Reading an antibody interface, substitution by substitution

The target is a HEPN domain-containing protein from Halobacteria: MDNSSIEDTLDAVLAEFRIGSGRPETGLEVDDPALLQLRKSCRMLETVRSLQKQNGYYTVIIEASFASIERSIQFYLRENGYIRDGEFVDHRKVYELGENAALYGTDFKEKLVQLWENNRSRTYYREGVGTEENARLMVDLAEQIHRHILQLASRSHECICSGD

The starting binder is an antibody Fv: VH: QVQLVQSGAEVKKPGASVKVSCKASGYTFDDYIMHWVRQAPGQGLEWMGRIVPSTGYTKYAPRLQDRVTMTRDTSTSTVYMELSSLRSEDTAVYYCARIDFKPTLQNYWGQGTTVTVSS VL: DVVMTQSPLSLPVTLGQPASISCKSSQSLLRLSGNSILNWFQQRPGQSPRRLIYEASKRDSGVPDRFSGSGSGTDFTLKISRVEAEDVGVYYCMQFQVQRVTFGQGTRLEIK

A model of the two together, with the target as the first chain:
Amino acid sequence: MDNSSIEDTLDAVLAEFRIGSGRPETGLEVDDPALLQLRKSCRMLETVRSLQKQNGYYTVIIEASFASIERSIQFYLRENGYIRDGEFVDHRKVYELGENAALYGTDFKEKLVQLWENNRSRTYYREGVGTEENARLMVDLAEQIHRHILQLASRSHECICSGD
Amino acid sequence: QVQLVQSGAEVKKPGASVKVSCKASGYTFDDYIMHWVRQAPGQGLEWMGRIVPSTGYTKYAPRLQDRVTMTRDTSTSTVYMELSSLRSEDTAVYYCARIDFKPTLQNYWGQGTTVTVSS
Amino acid sequence: DVVMTQSPLSLPVTLGQPASISCKSSQSLLRLSGNSILNWFQQRPGQSPRRLIYEASKRDSGVPDRFSGSGSGTDFTLKISRVEAEDVGVYYCMQFQVQRVTFGQGTRLEIK
């Protein structure tokens, strides 16, 4: 079996990410790194609402909900100077910094970390299967966190979530 | 033992600038936000701003935003507050403070720096 | 910006009697965890401020039981069950939201 087609495709992917020749996603053409995180969170929420209409996709909905939660927290952290422009922080550090920024207390932070680690070990990497109720609750959580952070930052008018 | 030690008293003329230092010891400097608060004679506490030591990122009170600058030197565990275009109403005691919102045993205030602005 | 309004601004009290200080916030101080980011500080004459209460109702270490805090969201109260001579000073509420701090105007507690 020859893998040369796969390697050629990988090279093409790497080249395209370097060049960026395609049309950028509408609504994400912003210069503000914090605002970009907010709008990426909005897109993830919009996507999970669309998937909810189709039944199934629970694992994907759960993963996108976690990504939305993290993007909402990163928006707040970058807006307030806890993360420098261009700085990488891992998932656990994001949740810890959220506590440091007074978004939540220690118990809430530990529950978020535990929830994320349990999903990673059960749903994504092990034989666990997401349920409809898991997915529904994760979307509800992600939407509530997103909305609360928008109010705290007085940025509701910058959100591109279209679900009035 | 946590200590915040501020620079000494200053006497300034209107229109000048003042730079007050606050040296922290007894804890990990980068882990805690440092605030500046002032108190004019006979008046209440007025928050001036804060700095995140690990990044240097600042937020200032809107009333002072055009005149205040806060910086830090992580190698000496020191924060600085500079107030420009001084006026007589800037006469106050200036405090640095580590105000913690987590359940902690204590919060800490510097000893205060008196700044007098007079002609 | 969040405005903190204290009442009364002057509070003469007889020794051994209760005292009550109100603090109102122009915006809710609730965090995601449901706690309110509201502190109470005491400043004795000639001293730096000292935190008494954090998260609206939790006493700091070493603070006497006669001090208690209550309230949530926008309306908060500090109570002293029996005022002692050492309680003379100015009391401030303080909030922290969007990484900005505001203090109430202060309540001067004096012994009649």

The site spans three stretches of the target, Tyr76 to Glu87, Glu99 to Phe108 and Ile145 to Ala153, and includes both helices and loops. Binder residues carry H: or L: for the heavy or light chain, each numbered sequentially, while target residues have no prefix. All structures and binding outcomes here are computed predictions, and none comes from an experiment.

Q: What does L:F96V, in CDR-L3, do to the starting design?

A: Predicted binding is weaker. Valine replaces a broad aromatic ring with a small branched group, but neither design can be placed reliably on the target, so contacts cannot explain the result. The start remains the running best.

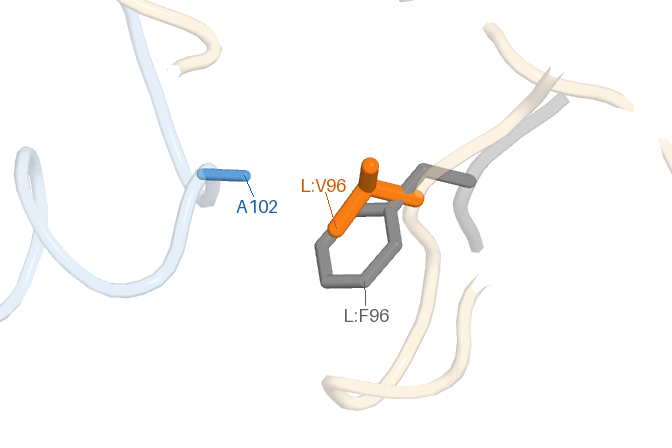
L:F96V is shown with target Ala102, with the old side chain in gray, the new one in orange and the target in blue. Each close-up shows one of several predicted models, with close polar atoms joined by dashes; the text counts only contacts that most of the models share.

Q: How does L:V98N, in the same loop, fare?

A: It is predicted to bind far better and becomes the running best. The Fv now takes a well-defined position, with L:Asn98 just brushing Tyr76, Asn80, Leu152 and Ala153. Such light contact hardly explains so large a gain. A small polar residue may suit the loop's shape or exposure better than valine does.

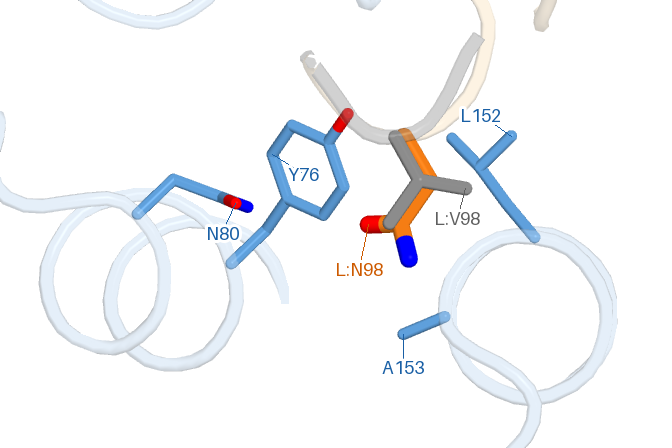
L:V98N is shown with target Tyr76, Asn80, Leu152 and Ala153.

Q: What follows from H:S54Y in CDR-H2?

A: It outperforms the running best in silico and is carried forward. Serine offers only a backbone hydrogen bond to Arg84. Tyrosine keeps that bond, lies against Arg84 and Glu87, and hydrogen bonds to Glu87. Its ring and hydroxyl plausibly suit these long, charged side chains. Elsewhere, L:Ser33 gains a bond to the Gly105 backbone, and H:Arg72 no longer sits near the like-charged Arg84.

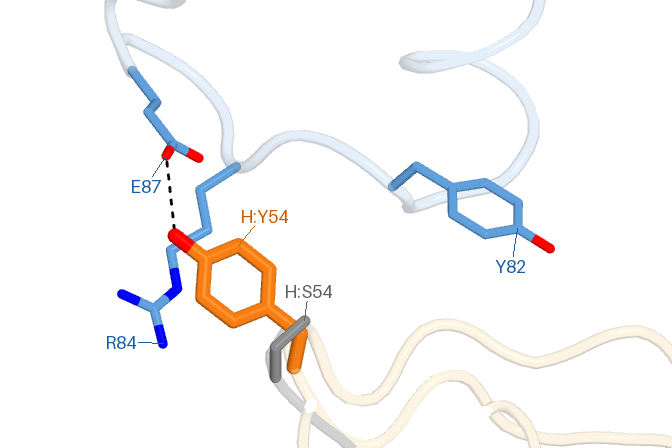
H:S54Y is shown with target Tyr82, Arg84 and Glu87.

Q: Back in CDR-L3, what is the effect of L:N98H?

A: It is predicted to diminish binding, so asparagine stays. In the running best, L:Asn98 rests on Leu152 and hydrogen bonds to its backbone. Histidine does the same, and L:Gln99 even adds a bond to Tyr76. The contacts leave this loss unexplained.

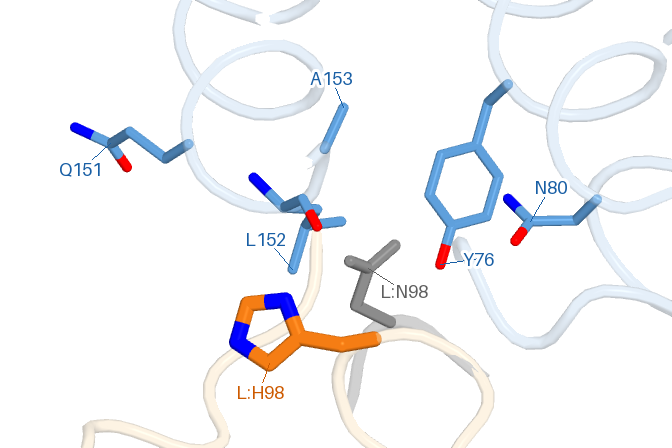
L:N98H is shown with target Tyr76, Asn80, Gln151, Leu152 and Ala153.

Q: What about its neighbor, with L:Q99L?

A: This variant underperforms in silico and is dropped. Glutamine fits against Tyr76, Asn80 and Tyr82, hydrogen bonding to Tyr82 and the Ala101 backbone. Leucine still touches Asn80 and Tyr82, but its side chain cannot form those bonds. New bonds to Asn80 from H:Arg50 and L:Asn98 apparently do not compensate.

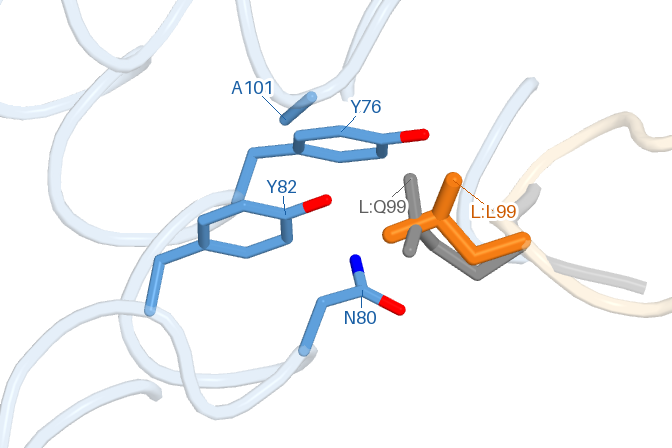
L:Q99L is shown with target Tyr76, Asn80, Tyr82 and Ala101.

Q: How does a round pairing CDR-H2 and CDR-L1, H:Y57H + L:I37L, turn out?

A: Predicted binding is stronger, and both substitutions join the running best. Histidine preserves tyrosine's contact with Asn80 and Gly81 and its hydrogen bond to the Glu79 backbone, while adding a bond to the Asn80 backbone. L:Leu37 settles against Ala102, which isoleucine only grazes. Either change could help, and their contributions cannot be separated.

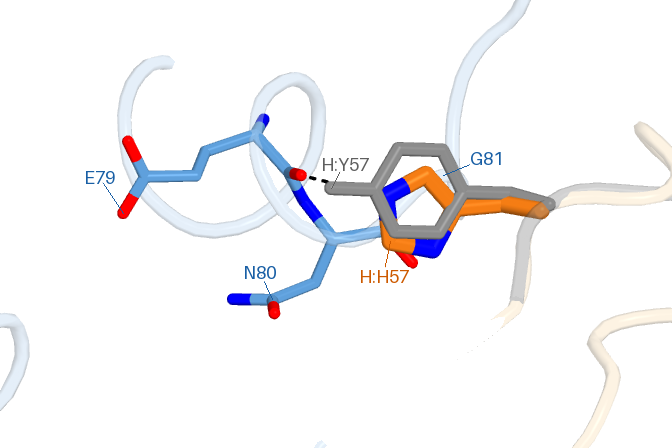
H:Y57H is shown with target Glu79, Asn80 and Gly81.

Q: What happens with L:R31N in CDR-L1?

A: It is predicted to be tolerated, with essentially no change, and arginine is retained. Arginine lies along Leu103 and Tyr104 and hydrogen bonds to the Tyr104 backbone. Asparagine keeps the Leu103 contact and bonds to the Ala102 backbone instead. L:Leu32 gains contact with Leu103, but L:Leu37 leaves Ala102, and the bonds from H:His57 to Asn80 and H:Lys102 to Asn100 disappear. The gains and losses may roughly cancel.

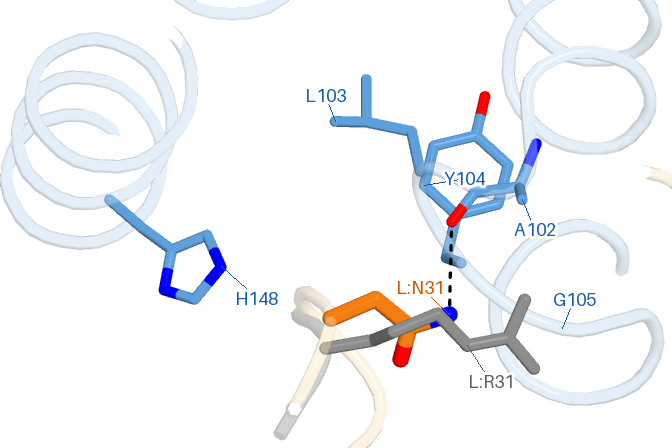
L:R31N is shown with target Ala102, Leu103, Tyr104, Gly105 and His148.

Q: And L:L30W, one position earlier?

A: The design is predicted to bind worse, so leucine remains. Leucine scarcely reaches His148, whereas tryptophan presses on His148, Gln151 and Leu152. L:Leu32 and L:Asn98 gain interactions too. However, packing is lost between L:Arg31 and Leu103, L:Leu32 and Ile149, and L:Ser33 and Tyr104. The bulky ring seems to win its contacts at the expense of its neighbors' fit.

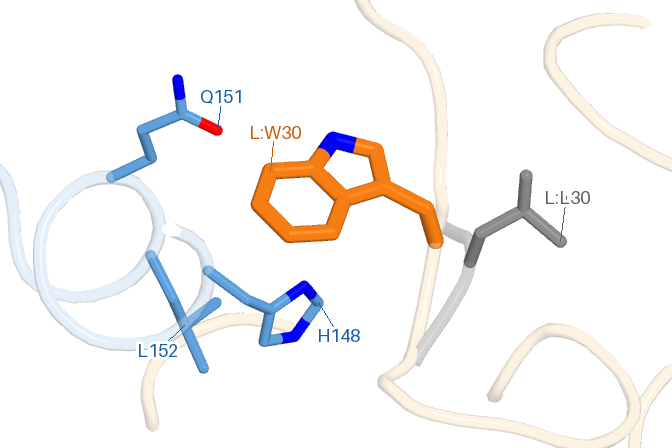
L:L30W is shown with target His148, Gln151 and Leu152.

Q: Where does L:N98L + L:Q99W lead?

A: The pair is predicted to be severely damaging and is discarded. Beforehand, L:Asn98 touches Leu152, and L:Gln99 hydrogen bonds to Tyr82 and the Ala101 backbone. Afterward, the model finds no dependable placement for the Fv. Replacing both amides with hydrophobic side chains may unsettle CDR-L3, though neither substitution can be blamed alone.

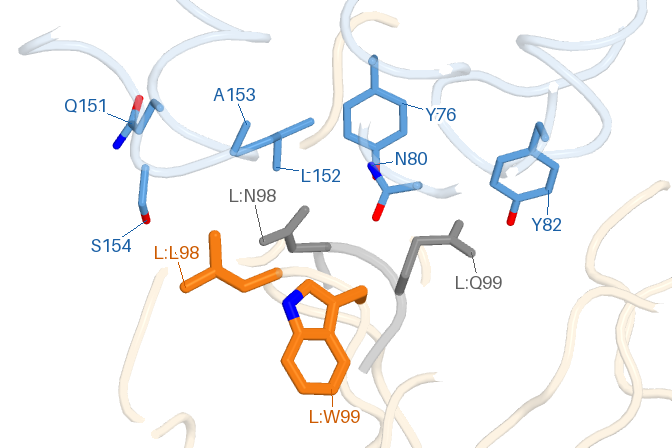
L:N98L + L:Q99W is shown with target residues including Tyr76, Asn80, Tyr82 and Leu152.

Q: How does H:Y54N compare with the running best?

A: Predicted binding is much weaker, and tyrosine stays. Asparagine hydrogen bonds to Arg84, Glu87 and the Tyr82 backbone and still touches Arg84, but it lacks tyrosine's packing against Glu87. Elsewhere, H:Phe101 gains contact with Ala102, while H:Lys102 loses its packing against Asn100 and L:Leu32 against Ile149. Hydrogen bonds alone appear unable to replace the ring's broad surface.

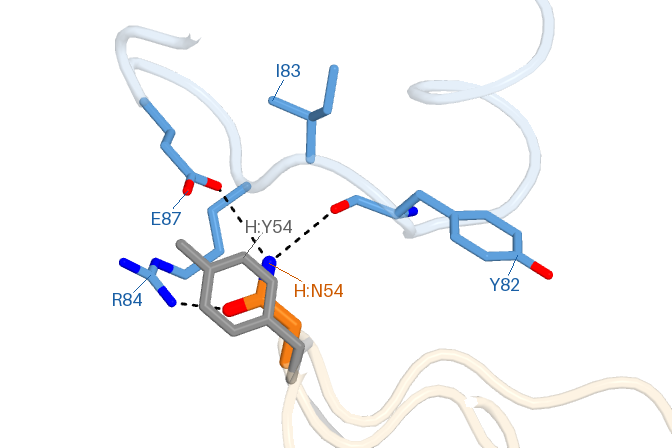
H:Y54N is shown with target Tyr82, Ile83, Arg84 and Glu87.

Q: What does L:L32Q do in CDR-L1?

A: It underperforms in silico and is not kept. Leucine nestles among Tyr104, Phe108, Ile145, His148 and Ile149, with a backbone-to-backbone hydrogen bond to Leu103. Glutamine retains only the contacts with Phe108, Ile145 and His148, and adjacent L:Ser33 lets go of Tyr104 and Gly105. A polar amide is probably a poor match for this largely hydrophobic patch.

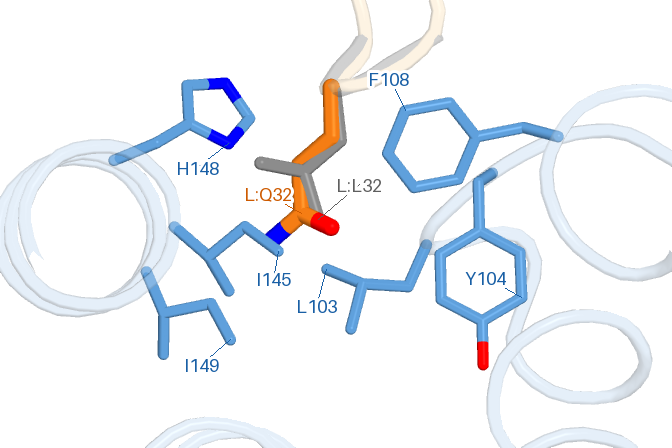
L:L32Q is shown with target Leu103, Tyr104, Phe108, Ile145, His148 and Ile149.

Q: What comes of H:I33Y + L:N98L, in CDR-H1 and CDR-L3?

A: Together they are predicted to diminish binding sharply, leaving the running best unchanged. H:Ile33 had rested on Tyr82 and L:Asn98 on Leu152, but the variant has no trustworthy binding position. Tyrosine might crowd Tyr82, or leucine might disturb CDR-L3. Both rounds containing L:N98L lose the defined pose, which casts suspicion on it without isolating it.

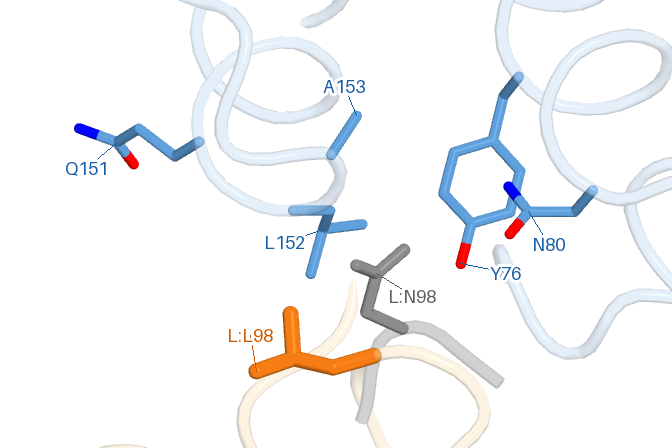
L:N98L is shown with target Tyr76, Asn80, Gln151, Leu152 and Ala153.

Q: How does the design respond to L:R31S + L:L32E?

A: It is predicted to bind far worse, and neither substitution is kept. Arginine and leucine both engage Leu103 and Tyr104, with leucine also reaching the hydrophobic patch. Their replacements meet only His148, serine very faintly, and L:Ser33 loses Tyr104 and Gly105. New contacts elsewhere, including a salt bridge from L:Lys58 to Asp107, do not rescue the design. The cost of burying glutamate's charge is a plausible cause, though serine may contribute.

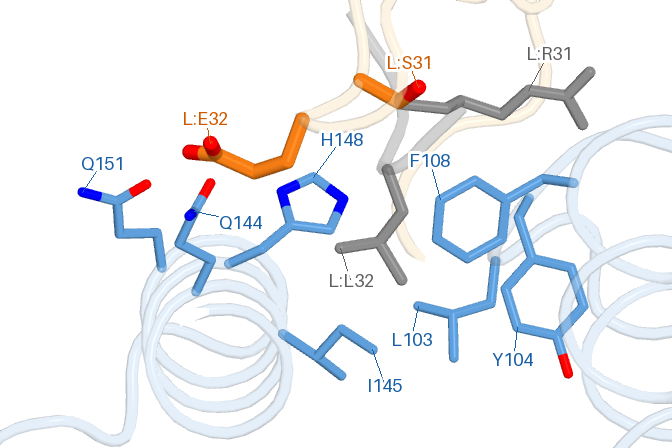
L:R31S + L:L32E is shown with target residues including Leu103, Tyr104, Phe108, Ile145 and His148.

Q: What is the outcome of H:R50Y in CDR-H2?

A: Predicted binding is far weaker, so arginine is retained. Its long, flexible side chain hydrogen bonds to the Asn80 backbone, whereas tyrosine only skims that residue. H:His57 also loses its bonds to the Glu79 and Asn80 backbones, and L:Leu32 loses Ile149, although L:Gln99 gains contact with Tyr76. The rigid ring may disrupt the polar network around Asn80.

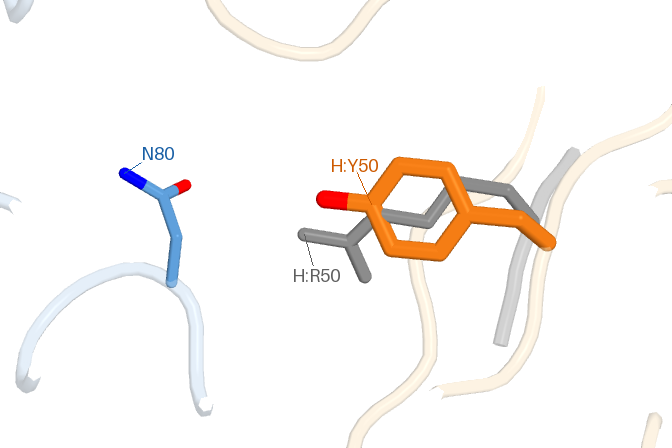
H:R50Y is shown with target Asn80.

The overall best design carries H:S54Y + H:Y57H + L:I37L + L:V98N and is predicted to bind far better than the start, with a confidently modelled interface.

Its sequence is: VH: QVQLVQSGAEVKKPGASVKVSCKASGYTFDDYIMHWVRQAPGQGLEWMGRIVPYTGHTKYAPRLQDRVTMTRDTSTSTVYMELSSLRSEDTAVYYCARIDFKPTLQNYWGQGTTVTVSS VL: DVVMTQSPLSLPVTLGQPASISCKSSQSLLRLSGNSLLNWFQQRPGQSPRRLIYEASKRDSGVPDRFSGSGSGTDFTLKISRVEAEDVGVYYCMQFQNQRVTFGQGTRLEIK

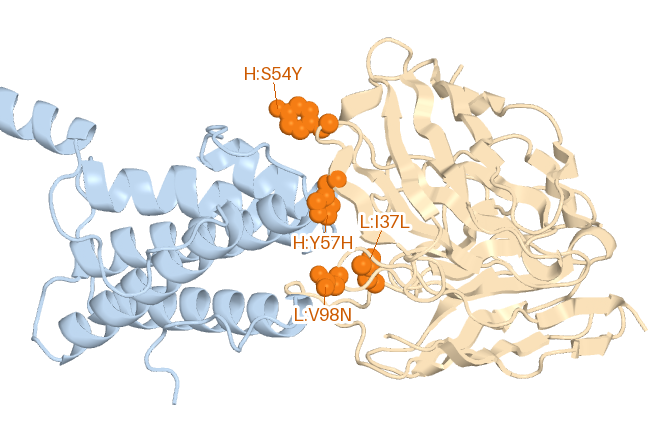
The final complex is shown with the target in pale blue, the binder in pale orange and the side chains that differ from the start as orange spheres.

For this target, the predictions favor a heavy chain that combines backbone recognition with aromatic packing. H:Arg50, H:Thr55 and H:His57 hydrogen bond to the backbone from Glu79 to Gly81, while H:Tyr54 covers Arg84 and Glu87. H:Ile33 meets Tyr82, and H:Lys102 reaches Glu99 and Asn100.

On the light chain, they favor hydrophobic L:Leu32 in the patch around Phe108, Ile145 and Ile149, with L:Ser33 bonding to Gly105 and nonpolar L:Leu37 and L:Phe96 against Ala102. CDR-L3 does best with amides: L:Asn98 beside Leu152, and L:Gln99 bonding to Tyr82 and Ala101. L:Arg31 can give way to asparagine.

The predictions argue against polar or charged replacements for L:Leu32, hydrophobic replacements for those amides, large rings in place of L:Leu30 or H:Arg50, and removal of the rings at H:Tyr54 or L:Phe96. Added contacts are no guarantee of stronger predicted binding, especially when neighboring residues lose theirs.